# Fitting a minibinder to an Arthrobacter helical bundle

The target is an Arthrobacter protein containing a three-helix bundle dimerization domain. Its site comprises two helical stretches and their connecting loop, which mix hydrophobic, aromatic and charged side chains.

Target sequence: MTGEDEARALVAVINNLSERFPEMPRPDIESVVAEEHGNLNGGPVRDYVPLLVEHAAKKRLTKLAAEVRVSGGLSSVLARKQPAVDNP

Starting minibinder, 81 residues: DRERRAIRRQIAQFLLDLQDDDDESIADRLIAAVRKMTPREKRLFAEALQEVVESTEDLSPDVVELAERIVRAIEAQLAAQ

Predicted structure:
């Protein structure tokens, strides 16, 4: 029940971010959201978690979108910016 | 201890981000999210928010006002119970 409410809220977050960043592939948005959500996994109060996740994800996506504009075509490199880790 | 530290850190980072991003709708969204909390959780969040505002000197007056508005809304919610 609470987990279902949180999952629905995260879907809404992803949808909102997709509208704000139409140039970002949805899988990239989902990955950022999932990462920020995992960072909050240990918290005792869950009701504000989707809001914090959205805010943190928006900040990262804003920086990524700005980097894409500056890089002028290296946007696909964003998923490969961490080549030091090949696989888990 | 780890839990309290995490909550305060999250709130501090959030308030500092507001200064850079200035998303004023987020206070209304927080007030709505806090409405779903238990009275104990509401008090915990309001206390952490006040602590961060008092201990963080770099916050703009606008962010401090937003934080105080959120605290007042939480207190009003608690009083209405």
């Amino acid at each position: 029940m609470t987990g279902e409410d949180e999952a629905r809220a995260l879907v809404a977050v992803i949808n909102n971010l997709s509208e704000r960043f139409p140039e970002m592939p949805r899988p990239d948005i989902e990955s950022v959201v999932a990462e920020e959500h995992g960072n909050l996994n240990g918290g005792p109060v869950r009701d504000y978690v989707p809001l914090l996740v959205e805010h943190a994800a928006k900040k990262r996506l804003t920086k990524l979108a700005a980097e894409v504009r500056v890089s002028g075509g290296l946007s696909s490199v964003l998923a490969r910016k961490q080549p030091a880790v090949d696989n888990p | 201890d780890r839990e309290r530290r995490a909550i305060r850190r999250q709130i501090a980072q959030f308030l500092l981000d507001l200064q850079d991003d200035d998303d004023e709708s987020i206070a209304d969204r927080l007030i709505a999210a806090v409405r779903k909390m238990t009275p104990r959780e509401k008090r915990l969040f309001a206390e952490a928010l006040q602590e961060v505002v008092e201990s963080t000197e770099d916050l703009s007056p606008d962010v401090v006002e937003l934080a105080e508005r959120i605290v007042r809304a939480i207190e009003a919610q608690l009083a209405a119970q």

All structures and binding effects here are computed, not measured. The starting design has no reliably predicted pose on the target. Each mutant derives from the best design so far, called the template, and mutated positions always belong to the binder.

## F to V at position 14

F14, in helix 1, has no defined partner yet. This mutation weakens predicted affinity and is discarded. No pose emerges to explain why.

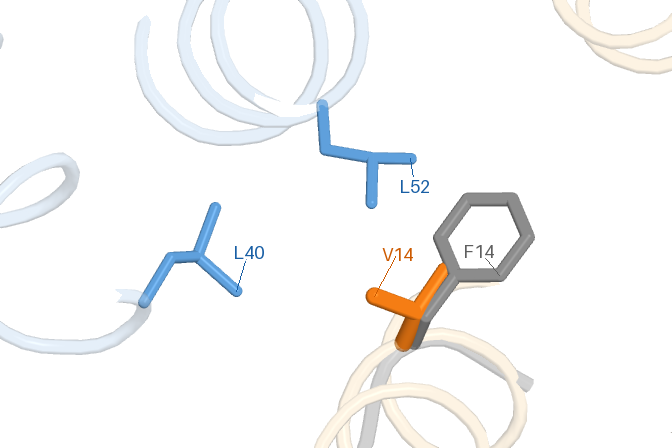
F to V at position 14 overlaid near target L40 and L52, with the old side chain gray, the new orange and target residues blue. Each close-up shows one of several predicted models, with close polar atoms joined by dashes; a bond that most other predictions lack is treated as absent in the text.

## Q to H at position 10, A to I at position 33

Neither Q10 (helix 1) nor A33 (helix 2) has defined contacts. When both mutations enter the template, predicted binding improves greatly, and both are kept.

A pose now emerges. H10 nestles against target L40 and Y48, hydrogen-bonding to Y48 and the backbone of L40 and N41. I33 meets target D47 and L51. Directional bonds and added hydrophobic surface may both help.

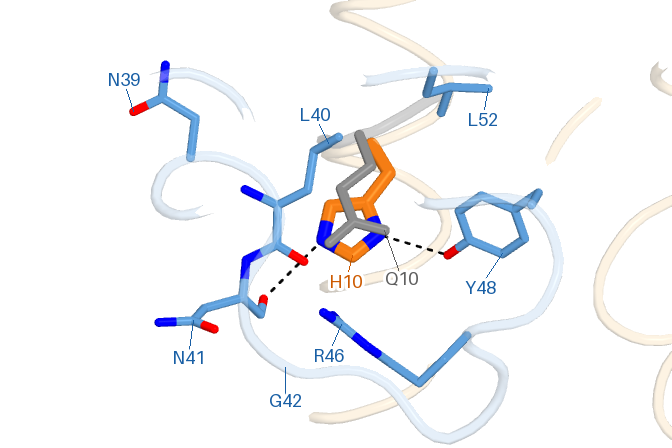
Q to H at position 10, overlaid near target L40, N41 and Y48.

## E to I at position 3, L to N at position 18

In helix 1, E3 touches target P44 and L18 touches target H55. The prediction is weaker binding than the template's. The pose changes, bringing I3 against target E54 and K58 and leaving N18 without a steady partner. Either mutation could be responsible.

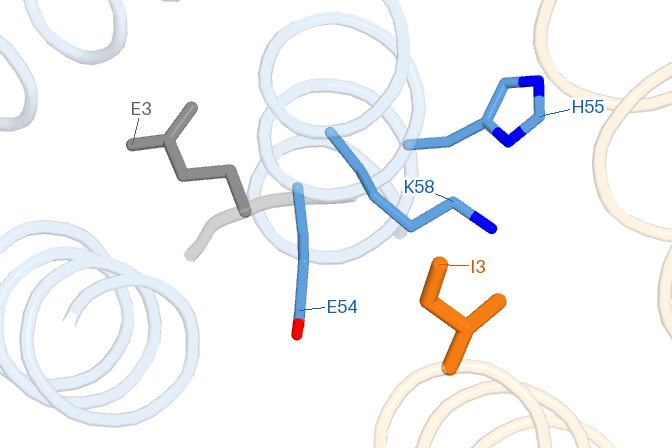
E to I at position 3, overlaid near target E54, H55 and K58.

## D to S at position 20, I to T at position 26, R to K at position 29

Loop residue D20 pairs with target K59. In helix 2, I26 touches target L51 and H55, while R29 touches L51 and pairs with E54. Together, these mutations severely impair modelled binding. No reliable pose remains, perhaps because packing and salt bridges are disturbed at once.

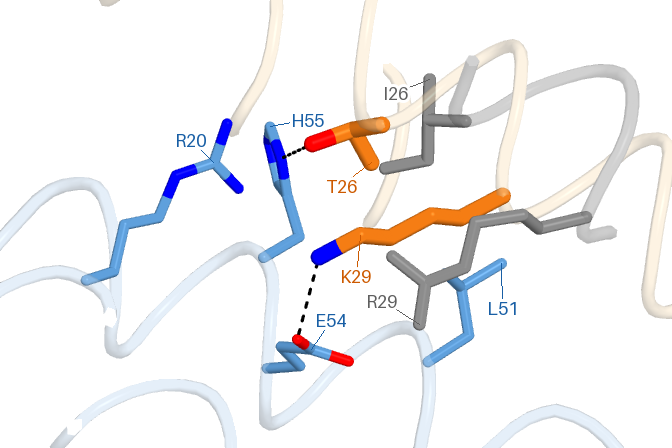
I to T at position 26 and R to K at position 29, near target L51, E54 and H55.

## E to Y at position 3, F to L at position 14, L to I at position 16

Along helix 1, E3 meets target P44, F14 rests on target L52 and H55, and L16 grazes target K59. In predicted binding, this mutant is a large step backward. Its placement becomes uncertain, with the lost phenyl ring one possible cause.

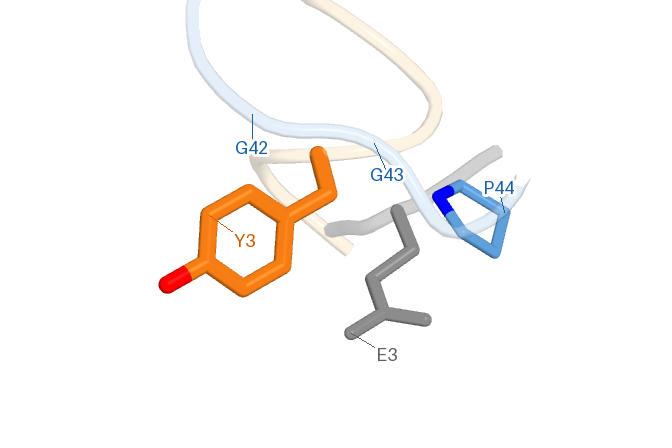
E to Y at position 3, overlaid near target G42, G43 and P44.

## I to A at position 7

Helix 1 is altered at I7, which leans on target V45. The binder's predicted grip loosens sharply, and its pose becomes undefined. Alanine is probably too short to maintain the hydrophobic contact.

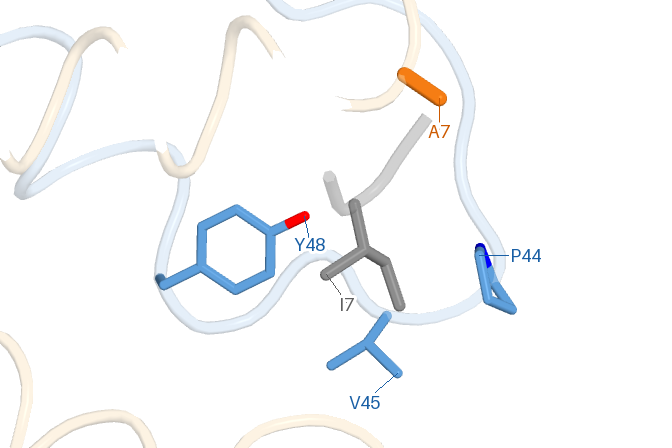
I to A at position 7, overlaid near target P44, V45 and Y48.

## E to V at position 3

E3, beside target P44, now changes alone. The mutation greatly weakens predicted affinity, leaving no dependable pose. That contact hardly explains so large an effect; glutamate's charge or greater helix propensity may matter.

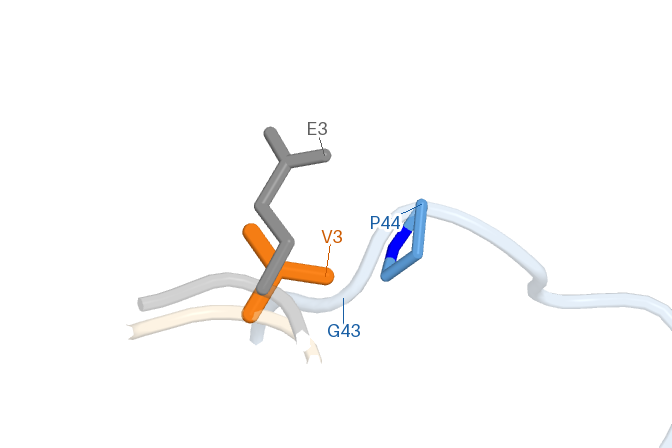
E to V at position 3, overlaid near target G43 and P44.

## L to P at position 30, F to M at position 45

L30 (helix 2) contacts target L51, and F45 (helix 3) contacts target Y48. With these mutations in the template, predicted binding is much weaker and the pose is lost. Proline may distort the helix and methionine removes an aromatic ring, but their effects cannot be separated.

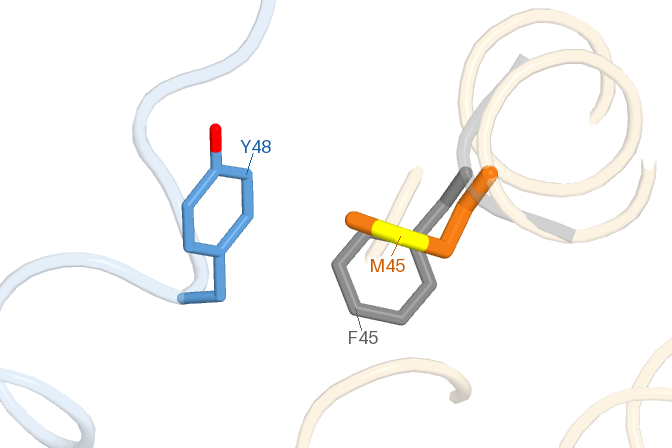
F to M at position 45, overlaid near target Y48.

## D to E at position 17

D17, in helix 1, forms a salt bridge with target K59. The prediction is essentially unchanged binding, so the template stays. E17 makes a backbone hydrogen bond to K59 but approaches the target's like-charged E36, while binder D21 loses its salt bridge to target K58. Gains and losses may cancel.

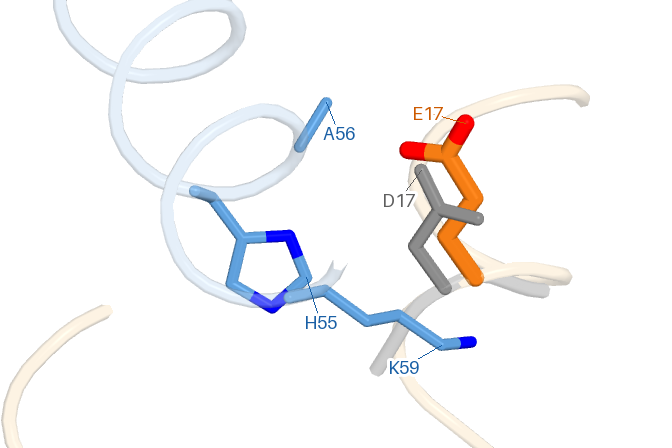
D to E at position 17, near target H55, A56 and K59.

## E to Y at position 3, D to S at position 20

E3 lies against target P44, and D20 pairs with target K59. In this binder, the two mutations strongly impair predicted binding, and no credible pose survives. Both remove a negative charge, but neither is tested alone.

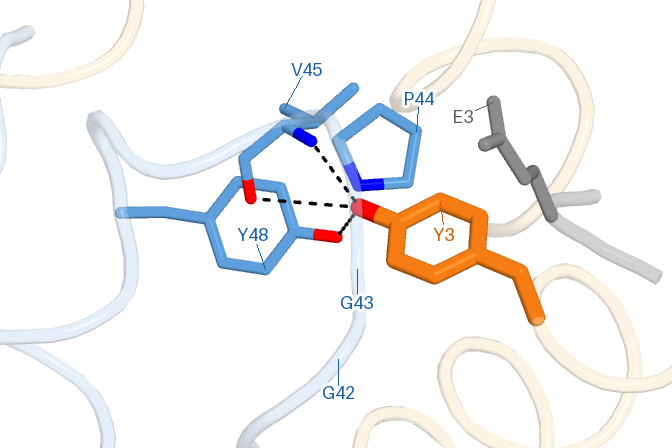
E to Y at position 3, near target P44, V45 and Y48.

## A to V at position 6, Q to R at position 13, I to T at position 33

In helix 1, A6 brushes target G42 and G43, and Q13 lacks a steady partner. I33 touches target D47 and L51. For predicted binding, this mutant is an improvement and becomes the template.

V6 sits against both glycines, R13 pairs with target E36 and touches N39, and T33 retains only D47. Closer packing and the new salt bridge plausibly contribute, though neither is isolated.

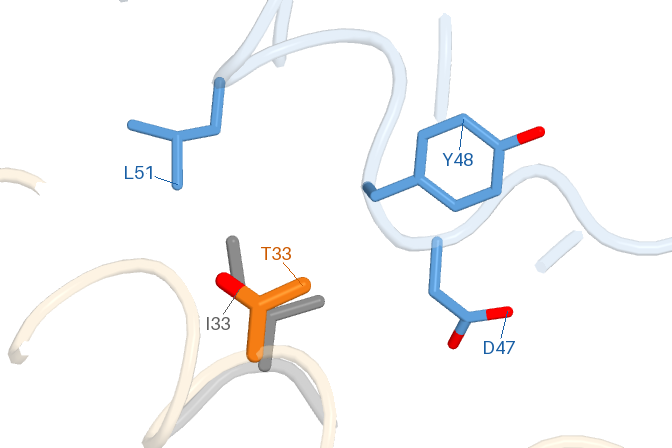
I to T at position 33, near target D47, Y48 and L51.

## R to S at position 9

The binder is altered at R9 in helix 1, which hydrogen-bonds to the backbone of target N39 and N41. Its modelled grip loosens greatly. S9 makes no lasting contact, V6 loses target G42, and H10 loses its bond to target L40. Arginine's reach probably steadies its neighbours too.

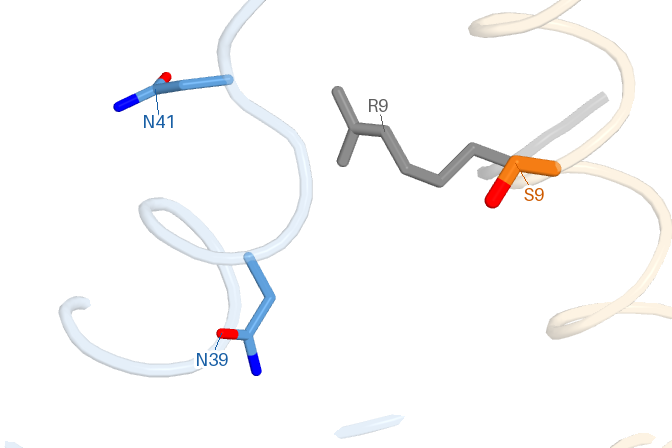
R to S at position 9, near target N39 and N41.

## E to D at position 41

E41, in helix 3, touches target V45 near the like-charged D47. The mutation improves predicted affinity and is kept. D41 has the same neighbours, and binder M37 loses target V45, so the contacts do not explain the gain.

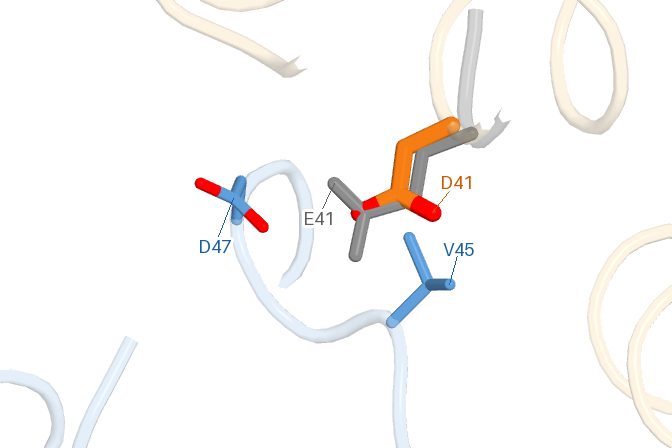
E to D at position 41, near target V45 and D47.

## D to Q at position 17

In this template, D17 makes a backbone hydrogen bond to target K59. When glutamine is introduced, predicted binding improves, and the mutation is carried forward. Q17 keeps that bond and reaches target A56. It may offer glutamate's length without repelling target E36, although glutamate was tried in an earlier template.

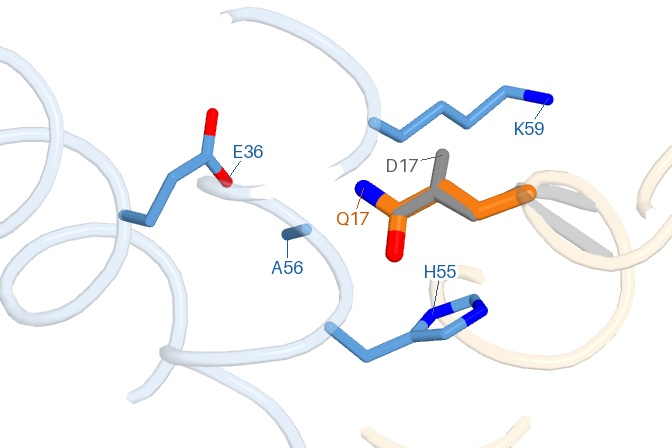
D to Q at position 17, near target E36, A56 and K59.

## R to K at position 29, M to F at position 37

R29 touches target L51 and pairs with E54; loop residue M37 touches target D47. Binding is predicted to fall far below the template's. K29 keeps L51 but loses the salt bridge, while F37 spreads across target V45, D47 and Y48. The lost pairing or the ring's bulk could outweigh the added contact.

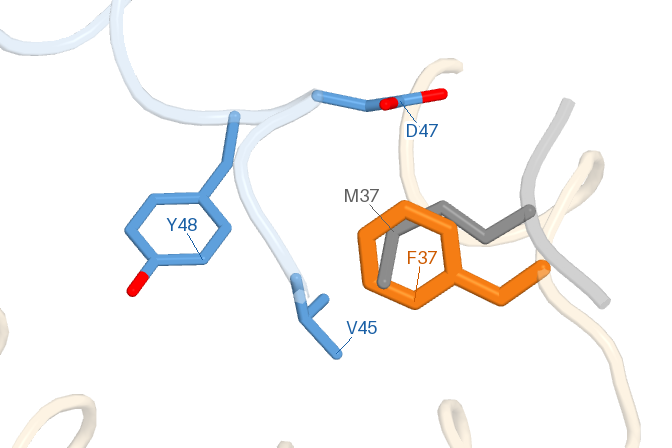
M to F at position 37, near target V45, D47 and Y48.

## I to T at position 26, Q to E at position 50

I26 rests on target L51 and H55, while Q50 (helix 3) has no steady partner. Introduced together, the mutations impair predicted binding. T26 only grazes those residues, E50 remains unengaged, and binder D21 loses its hydrogen bond to H55. Poorer packing is a plausible cause, though the added charge may contribute.

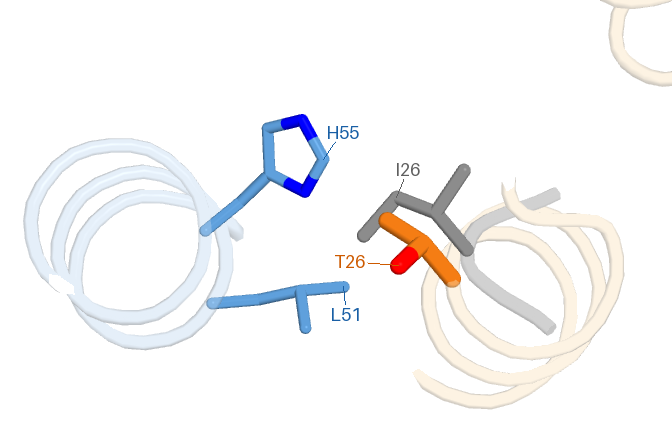
I to T at position 26, near target L51 and H55.

## E to Q at position 3, D to I at position 41

E3 touches target P44, and D41 touches target V45 near D47. In modelled binding, this mutant is a step backward. Q3 adds packing and a hydrogen bond to V45's backbone, and I41 removes the charge repulsion. However, binder I7, R9 and M37 lose contacts with target V45, N39 and D47 respectively, which may outweigh those gains.

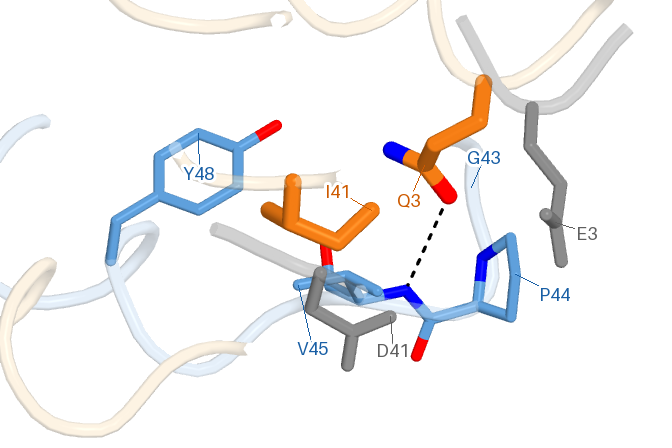
E to Q at position 3 and D to I at position 41, near target P44 and V45.

## I to A at position 7, in the updated template

The binder is again trimmed at I7, which now touches target V45 and Y48. Its predicted grip is much looser. A7 only skims Y48, and binder L44's new contact with V45 apparently cannot compensate for the missing bulk.

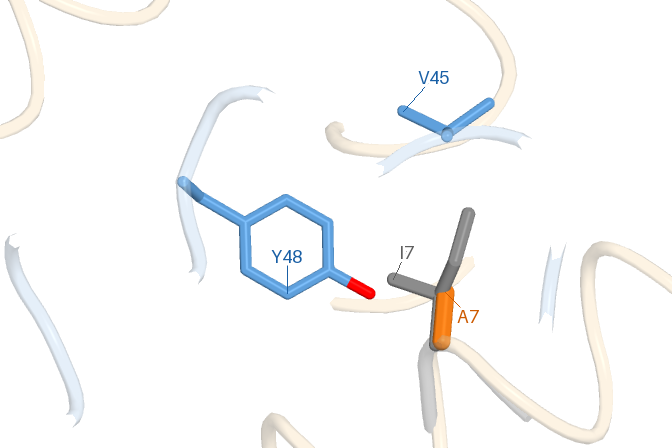
I to A at position 7, near target V45 and Y48.

## What the predictions favor

The best design, predicted to bind far better than the start, is the template reached with D to Q at position 17. It also carries the new residues V6, H10, R13, T33 and D41.

Final sequence: DRERRVIRRHIARFLLQLQDDDDESIADRLIATVRKMTPRDKRLFAEALQEVVESTEDLSPDVVELAERIVRAIEAQLAAQ

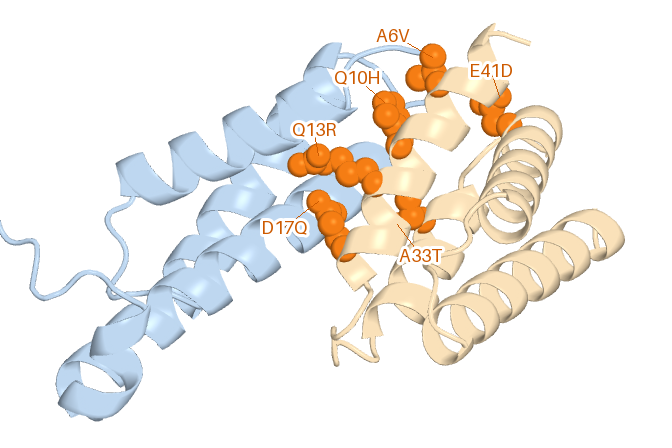
The final complex, with the target pale blue, the binder pale orange and mutated side chains as orange spheres.

Around the target's loop, the predictions favor hydrophobic bulk at binder position 7 and side chains that hydrogen-bond to the target backbone, as R9 and H10 do. Binder F14, L18, I26, L30 and F45 cover target Y48, L51, L52 and H55 with large nonpolar groups. Binder R13, R29 and D23 complement the charges of target E36, E54 and K58. Many of these roles rest on modelled contacts or combined mutations.

Single mutations support E3, I7, R9, neutral Q17 and short, acidic D41. The predictions argue against shortening positions 7 or 9 and replacing E3 and, less directly, against making the nonpolar face polar or putting proline in helix 2. Added contacts are not favored when they cost established ones.